# Designing an antibody against a FeoA domain

The target is a FeoA domain protein from the Terrabacteria group, a family associated with bacterial iron uptake. Its site includes the N-terminal stretch, a later helix, and neighbouring strands and loops. The binder is an antibody Fv, numbered sequentially along each chain. All structures and outcomes here are computed, and none comes from an experiment.

Target sequence: MPLSMVSEGSEVEVARITGKTETRKHLENLGFVQGAKVKVLSEVNGDLIVVVKGVRVAIGKDMANKIMI

Starting design: VH: EVQLVESGPALVKPTQTLTLTCSFSGFSLSDDNLGLSWIRQPPGKALEWLALIFEFDGDEYITYSSSLKTRLTISKDTSKSQVVLTMTNMDPVDTATYYCARLLHDPDRMAVAFDLWGRGTLVTVSS VL: QPVLTQPPSASGTPGQRVTISCSGSSSNIGSSKVSWYQQVPGTAPKLLIYGNSYRASGVPDRFSGSKSATSASLAISGLQSEDEADYYCAAQDSKNPLSWVFGGGTKLTVL

Co-folded model of the target and the binder:
Amino acid sequence: MPLSMVSEGSEVEVARITGKTETRKHLENLGFVQGAKVKVLSEVNGDLIVVVKGVRVAIGKDMANKIMI
Amino acid sequence: EVQLVESGPALVKPTQTLTLTCSFSGFSLSDDNLGLSWIRQPPGKALEWLALIFEFDGDEYITYSSSLKTRLTISKDTSKSQVVLTMTNMDPVDTATYYCARLLHDPDRMAVAFDLWGRGTLVTVSS
Amino acid sequence: QPVLTQPPSASGTPGQRVTISCSGSSSNIGSSKVSWYQQVPGTAPKLLIYGNSYRASGVPDRFSGSKSATSASLAISGLQSEDEADYYCAAQDSKNPLSWVFGGGTKLTVL
Repeated sequence: MPLSMVSEGSEVEVARITGKTETRKHLENLGFVQGAKVKVLSEVNGDLIVVVKGVRVAIGKDMANKIMI
Repeated sequence: EVQLVESGPALVKPTQTLTLTCSFSGFSLSDDNLGLSWIRQPPGKALEWLALIFEFDGDEYITYSSSLKTRLTISKDTSKSQVVLTMTNMDPVDTATYYCARLLHDPDRMAVAFDLWGRGTLVTVSS
Repeated sequence: QPVLTQPPSASGTPGQRVTISCSGSSSNIGSSKVSWYQQVPGTAPKLLIYGNSYRASGVPDRFSGSKSATSASLAISGLQSEDEADYYCAAQDSKNPLSWVFGGGTKLTVL
């Protein structure tokens, strides 16, 4: 399921990234690789705030909808 | 026209297995933003969510009510545009109207809700 | 037992504003978005509000929703006789991902 469906405070594991190759590589460079742990902290101004590889990252809805867990 | 229609027995005896079918039309469960859920309502009481099935990017996802998961099985038959719920070991407390409801995912708002409901089917469990 | 707490009843006169509360916990309303459903007696529920505050298609703008911490509220302004119905809040439960909990329902009477 996409990360955008996950409740705040949840910790999940990345299964795969969907979408075009450029989008997948961008998200992978941010740390969203298969097996990576992601914690959903909050939603601010339409962006999802998460922790991946110990780093806080803001991702928009388009990117959150491409991260499968 | 988008429709959901529940079907199944009106009367079930205690201990029997209930099988309910939701026939849907006007949309596809292969749409990543759509799922199908069962929700029940005992007479004069609150709504209770039972199960969800949806498909996203070719993968099937199924969730159950924690308190009822050992008694529930949900499955889909895309060739017939149907979703089937089975509930084992029926008891008089399971008497309720059973609703089929569509789950809508709004990806722009990152929100989910049950945006379309069938009329429901009353199932009475009695000796 | 419903997980979300709603008042069992509410009332108002035509033209008034009525609010219906929904109280939950950090594991449901505190961590997920709220939806509201209207059920006219003898009929199926109908979606009114989702994502805390967004109206479903075809729902009049006199219906509004809000959320603060572990509570949510449905407001109905310009109350009309056809608003007489049962109202349910719902939220996901973070303890069981992609599961839902409902409120006990509020019977709204239009005097």

## The interface edge and the target's N-terminus

Problem: In round 1, would heavy-chain Asp59Ser in CDR-H2 change predicted binding?

Solution: No, hardly at all. The salt bridge to target Arg16 gives way to a glancing contact. Heavy-chain Asp57 also pairs with that arginine in the starting design, which may make Asp59 dispensable. The starting design stays.

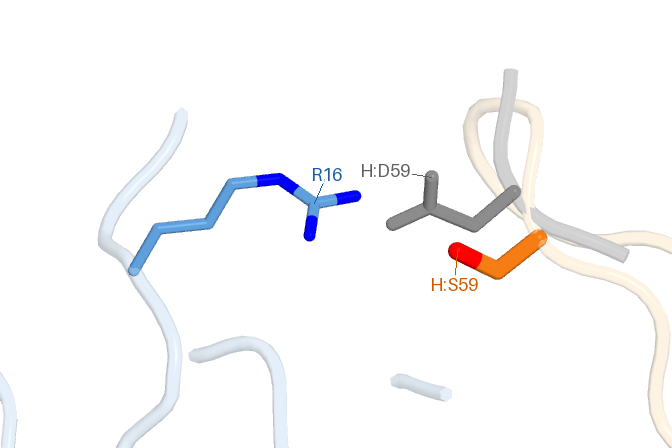
Heavy-chain Asp59Ser beside target Arg16, with the old side chain gray, the new one orange and the target blue. Dashes in these pictures mark polar contacts in a single prediction; some don't hold up in repeat predictions, and the text doesn't count them.

Problem: Is predicted binding lower or higher after light-chain Leu98Asp in CDR-L3?

Solution: Lower. Leucine rests against target Met1, whereas the variant cannot be placed reliably. A carboxylate probably suits this nonpolar side chain poorly.

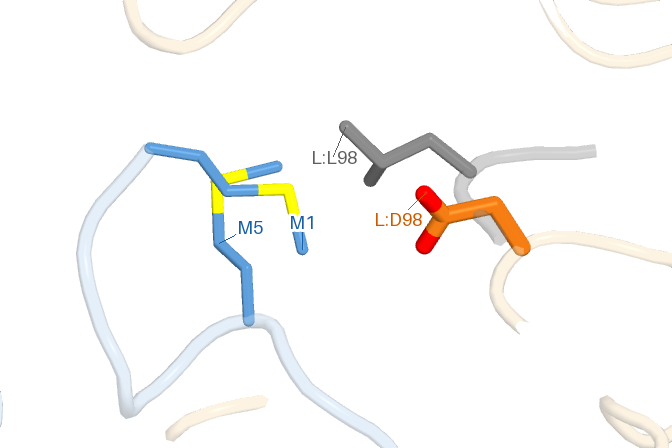
Light-chain Leu98Asp with target Met1 and Met5.

Problem: Does combining heavy-chain Phe54Val and His105Trp with light-chain Lys33His leave less predicted affinity?

Solution: Yes, less. Originally, Phe54 covers target Met1 and Met5, His105 meets Met5, and Lys33 pairs with target Glu43. The variant's pose is uncertain, and no single substitution can be blamed.

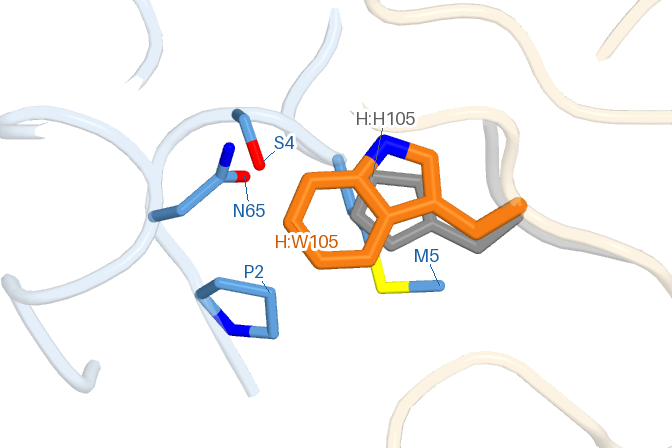
Heavy-chain His105Trp, overlaid on the earlier pose, with target Pro2, Ser4, Met5 and Asn65.

Problem: True or false: heavy-chain Tyr61Asn with light-chain Ser94Gly and Leu98Phe is predicted to bind less tightly.

Solution: True. Tyr61 and Leu98 both contact target Met1, the tyrosine also hydrogen-bonding to its backbone, while Ser94 only grazes target Ser7. Disturbing Met1's neighbours may be costly, but no dependable pose emerges to confirm it.

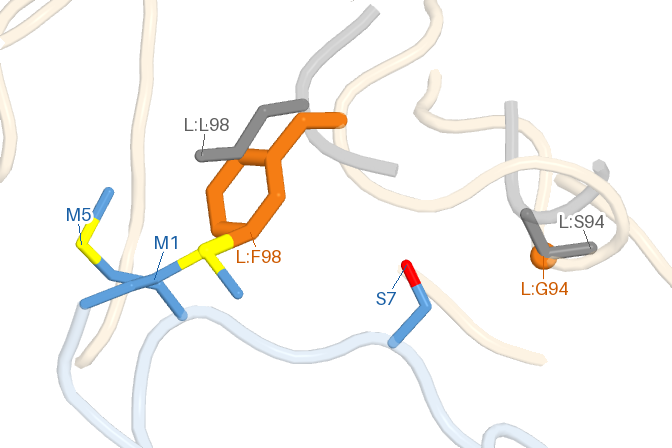
Light-chain Leu98Phe and Ser94Gly with target Met1, Met5 and Ser7.

## Around the target's methionines

Problem: Does heavy-chain Phe56Met in CDR-H2 improve predicted recognition?

Solution: Yes, greatly. Both side chains lie against target Pro2 and Met68, and heavy-chain Asp108 loses its packing on target Lys61. Flexible methionine may fit more comfortably, though the contacts do not explain the gain. This becomes the best design so far.

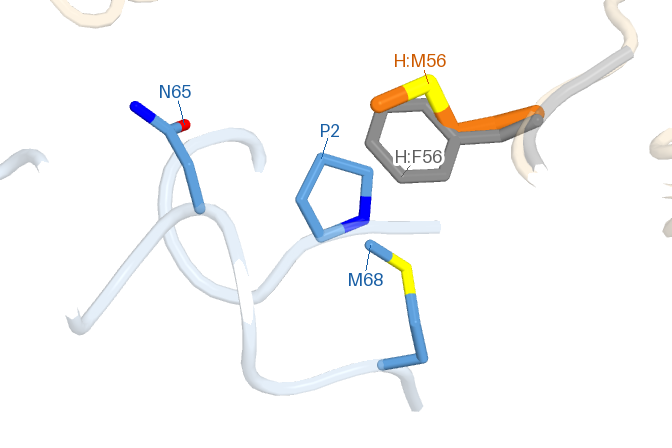
Heavy-chain Phe56Met with target Pro2, Asn65 and Met68.

Problem: Is predicted binding diminished by light-chain Pro97Arg in CDR-L3?

Solution: Yes, sharply. Proline has no lasting target contact, and the arginine variant has no trustworthy pose. Contacts offer no explanation, although removing proline could alter the loop's shape in this design.

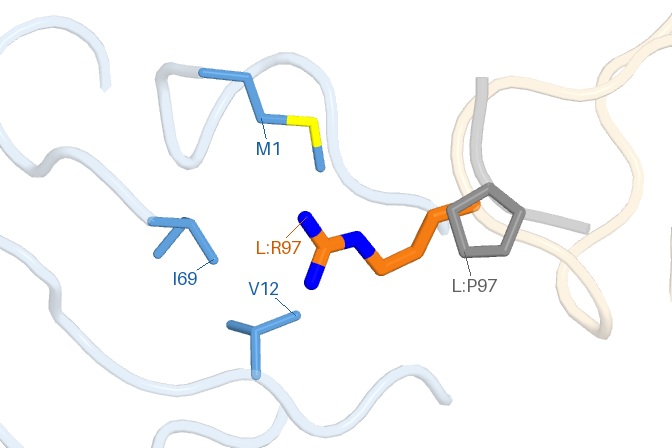
Light-chain Pro97Arg with target Met1, Val12 and Ile69.

Problem: Would heavy-chain His105Phe in CDR-H3 make the modelled binding any different?

Solution: Yes, weaker. Histidine hydrogen-bonds to target Ser4 and leans on Met5. Phenylalanine keeps Met5 and reaches target Pro2, but cannot form that bond. In this setting, the added packing apparently fails to compensate.

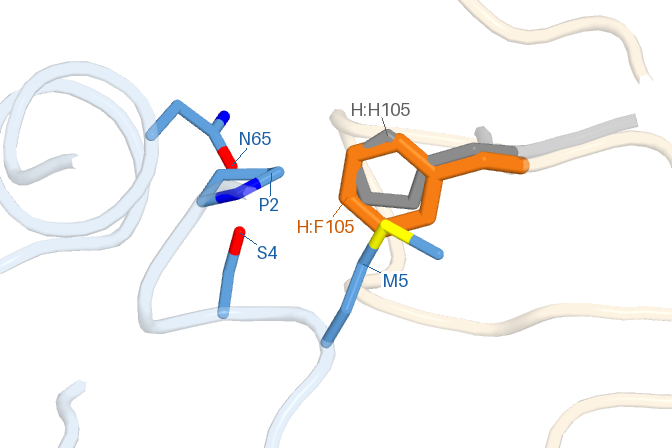
Heavy-chain His105Phe with target Pro2, Ser4, Met5 and Asn65.

Problem: Is predicted binding lower or higher after heavy-chain Asp108Glu with light-chain Gly30Ser and Leu98Glu?

Solution: Much lower. Asp108 and Gly30 only brush target Lys61 and Glu8, respectively, while Leu98 sits on target Met1. The new pose is unresolved, but an acid at 98 is a plausible culprit, as in round 2.

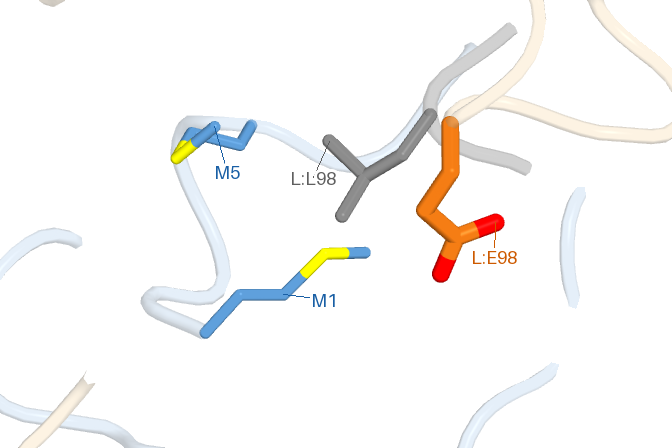
Light-chain Leu98Glu, overlaid on the earlier pose, with target Met1 and Met5.

Problem: Does heavy-chain Phe54Leu in CDR-H2 retain less predicted affinity than the best design so far?

Solution: Yes, far less. Packing against target Met5 fades to a light touch, and backbone hydrogen bonds from heavy-chain Asp57 to target Arg16 and heavy-chain Pro107 to target Asn65 disappear. With these neighbours, leucine may leave too much space.

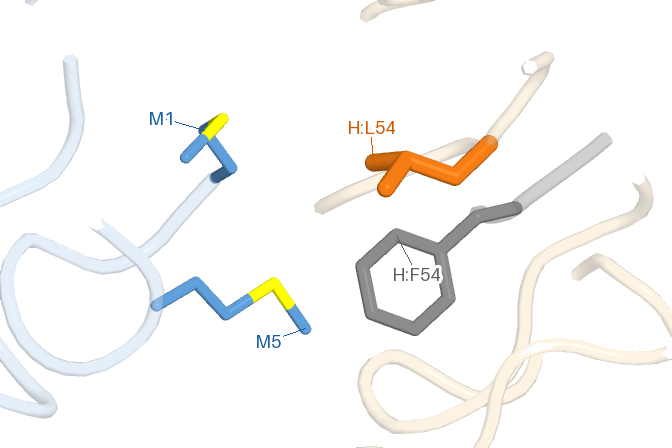
Heavy-chain Phe54Leu with target Met1 and Met5.

Problem: True or false: combining heavy-chain Met56Tyr, His105Phe and Val112Phe gives looser predicted binding.

Solution: False; it is far tighter. Tyr56 keeps target Pro2 and Met68, adds Met5, and hydrogen-bonds to the target's Asn65 backbone. Phe105 lies against target Ser4 and Met5, and Phe112 takes over valine's Met5 contact. The rings may enclose that methionine cooperatively, since His105Phe alone was unfavourable. None earns individual credit, and all three carry forward.

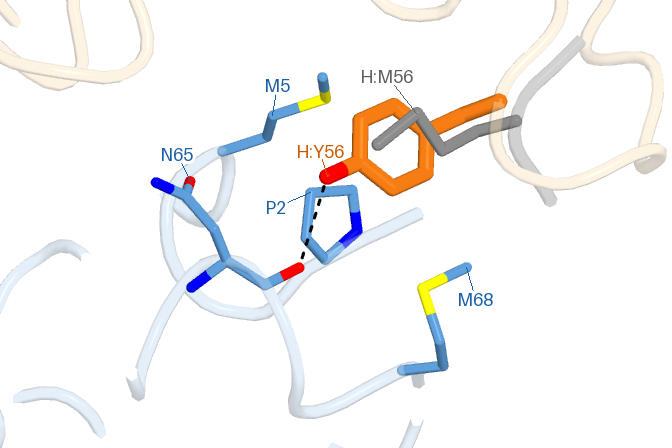
Heavy-chain Met56Tyr with target Pro2, Met5, Asn65 and Met68.

Problem: Does heavy-chain Phe54Leu with light-chain Pro97Arg now improve predicted recognition?

Solution: Yes, it improves. Leu54 maintains the packing on target Met5, and Arg97 reaches target Met1, which proline did not. Each was harmful alone in the earlier design, so their pairing or the new aromatic surroundings probably matter. Both join the best design so far.

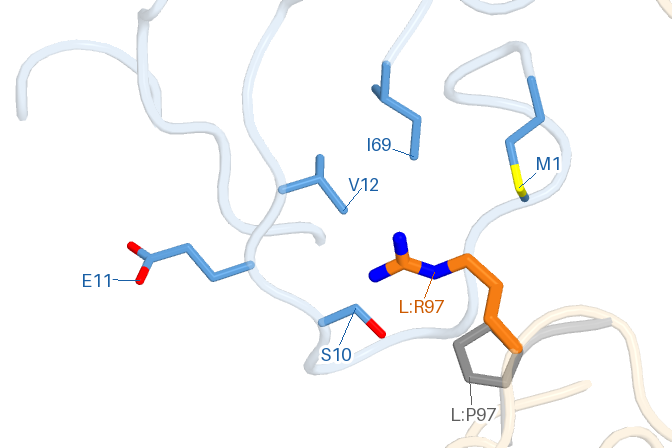
Light-chain Pro97Arg with target Met1, Ser10, Glu11, Val12 and Ile69.

## The charged rim and the central patch

Problem: Is predicted binding diminished by heavy-chain Asp57Ser, Asp59Gln and Phe112Leu together?

Solution: Yes, diminished. Both salt bridges to target Arg16 vanish, though Ser57 makes a backbone hydrogen bond to it. Leu112 still meets target Met5, while heavy-chain Phe105 loses target Ser4. Given round 1, one acid near Arg16 may be needed, but this round does not isolate that effect.

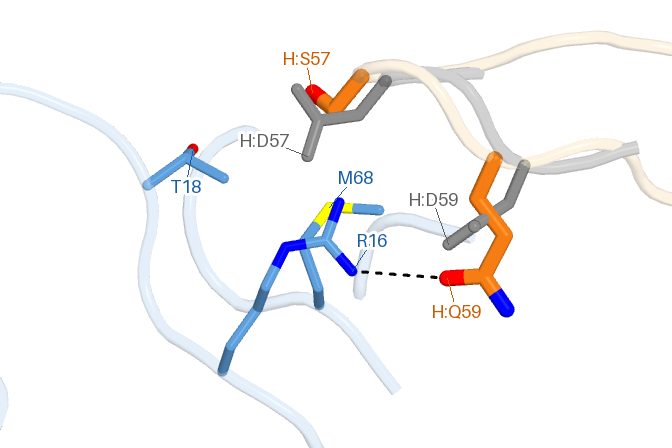
Heavy-chain Asp57Ser and Asp59Gln with target Arg16, Thr18 and Met68.

Problem: Would heavy-chain Met110Trp in CDR-H3 alter predicted binding?

Solution: Yes, it is much weaker. Methionine fits against target Ser4, Glu43 and Lys61, and tryptophan adds Gly46, Leu48 and Ala64. However, heavy-chain Leu54 loses target Met5, and heavy-chain Tyr56 loses its bond to target Asn65. The bulky ring seems to gain local contacts by displacing others.

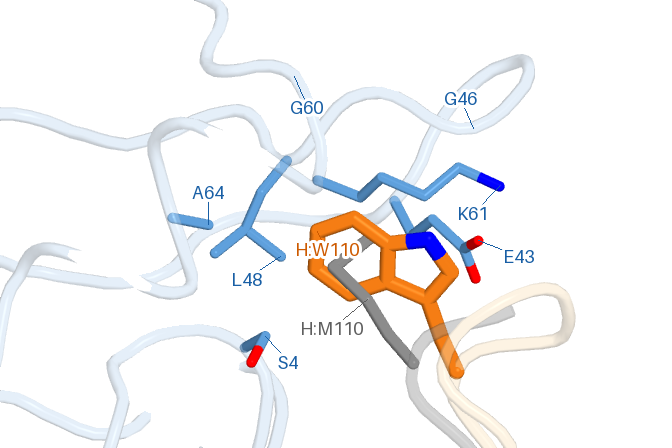
Heavy-chain Met110Trp with target Ser4, Glu43, Gly46, Leu48, Lys61 and Ala64.

Problem: Is predicted binding lower or higher after heavy-chain Asp32Asn, Leu54Ala and Phe112Ile?

Solution: Far lower. Ile112 stays on target Met5, but Ala54 loses it, and Asn32 gives up aspartate's faint contact. Heavy-chain Asp57 also trades its salt bridge with target Arg16 for target Thr18. Thinner cover around Met5 may let the binder shift.

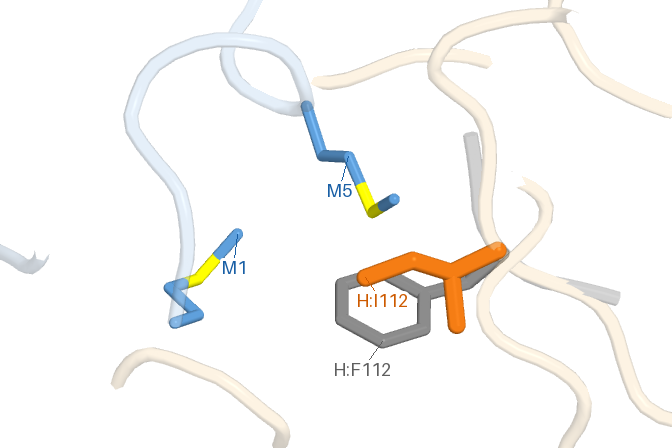
Heavy-chain Phe112Ile with target Met1 and Met5, the old binder overlaid on the new pose.

Problem: Does heavy-chain Phe105Met with light-chain Ser32His retain less predicted affinity?

Solution: Yes, much less. His32 gains a hydrogen bond to target Ser7, and Met105 holds target Met5 while swapping Ser4 for Pro2. Heavy-chain Leu54 and Tyr56 both lose Met5, and Tyr56's bond to target Asn65 breaks. The gain at the edge seems outweighed by central losses.

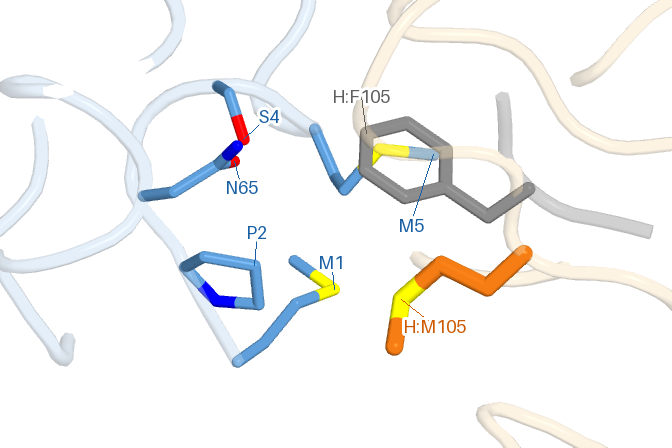
Heavy-chain Phe105Met with target Met1, Pro2, Ser4, Met5 and Asn65.

Problem: True or false: heavy-chain Tyr61Met in CDR-H2 is predicted to bind less tightly.

Solution: True, by a wide margin. Methionine still contacts target Met1 but lacks the hydroxyl to bond with its backbone. Heavy-chain Pro107 also loses its bond to target Asn65. Tyrosine probably helps position the binder as well as filling space.

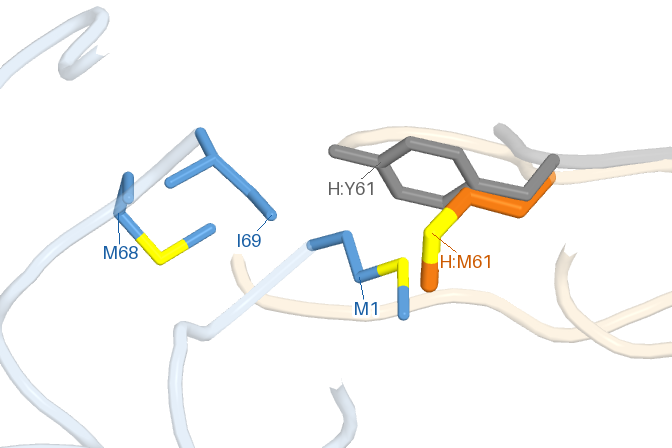
Heavy-chain Tyr61Met with target Met1, Met68 and Ile69.

Problem: Does heavy-chain Met110Tyr with light-chain Leu98Val improve predicted recognition?

Solution: No, it worsens considerably. Val98 keeps target Met1, and Tyr110 adds hydrogen bonds to the backbones of target Gly46 and Lys61. Yet heavy-chain Pro107 and Asp108 lose their contacts with target Asn65 and Lys61. As with tryptophan, a ring at 110 may crowd the interface, though valine could contribute.

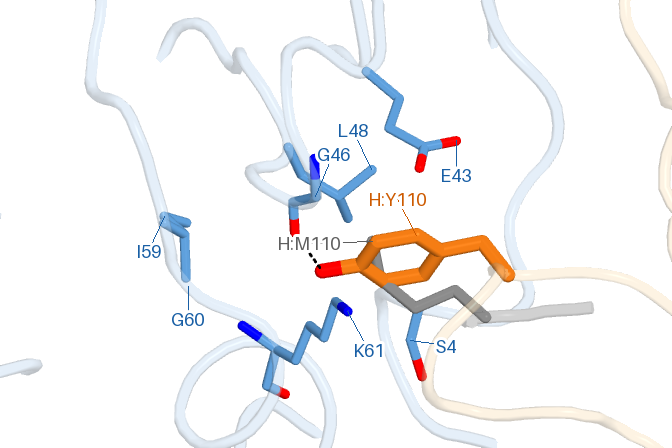
Heavy-chain Met110Tyr with target Ser4, Glu43, Gly46, Leu48 and Lys61.

Problem: Is predicted binding diminished by light-chain Lys33Met in CDR-L1?

Solution: Yes, severely. The salt bridge to target Glu43 disappears, and methionine finds no steady partner. Heavy-chain Tyr56 loses target Asn65 and Met68, and heavy-chain Asp57 loses its salt bridge to target Arg16, suggesting that the lysine steadies the whole pose.

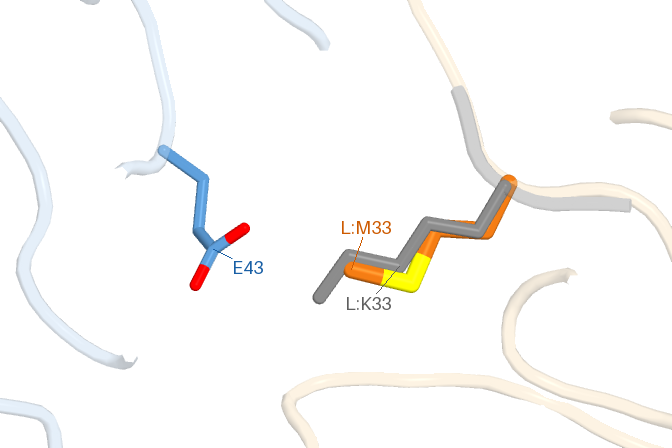
Light-chain Lys33Met with target Glu43.

## What the target wants

The best design overall comes from round 11 and carries heavy-chain Phe54Leu, Phe56Tyr, His105Phe and Val112Phe with light-chain Pro97Arg. It is predicted to bind far better than the start, and its modelled interface is confident.

Final design: VH: EVQLVESGPALVKPTQTLTLTCSFSGFSLSDDNLGLSWIRQPPGKALEWLALILEYDGDEYITYSSSLKTRLTISKDTSKSQVVLTMTNMDPVDTATYYCARLLFDPDRMAFAFDLWGRGTLVTVSS VL: QPVLTQPPSASGTPGQRVTISCSGSSSNIGSSKVSWYQQVPGTAPKLLIYGNSYRASGVPDRFSGSKSATSASLAISGLQSEDEADYYCAAQDSKNRLSWVFGGGTKLTVL

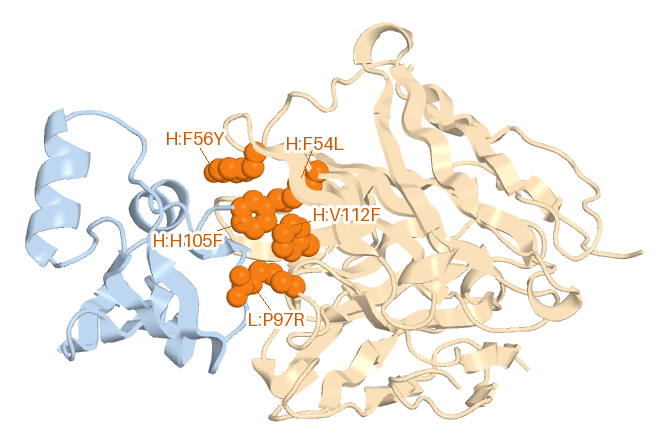
The final complex, with the target pale blue, the binder pale orange and side chains that differ from the start as orange spheres.

The predictions favor a nonpolar enclosure for target Met5, formed by heavy-chain Leu54, Tyr56, Phe105 and Phe112, with Tyr56 also bonding to the target's Asn65 backbone. At target Met1, they favor heavy-chain Tyr61 with its hydroxyl, alongside light-chain Leu98 and Arg97. Leu54, Phe105 and Arg97 are favourable only in combination and should not be borrowed singly.

Around this core, the predictions favor light-chain Lys33 opposite target Glu43, an acid such as heavy-chain Asp57 near target Arg16, and slender methionine at heavy-chain 110. They disfavor acids at light-chain 98, bulky rings at heavy-chain 110, and new contacts that come at the expense of the packing around target Met5.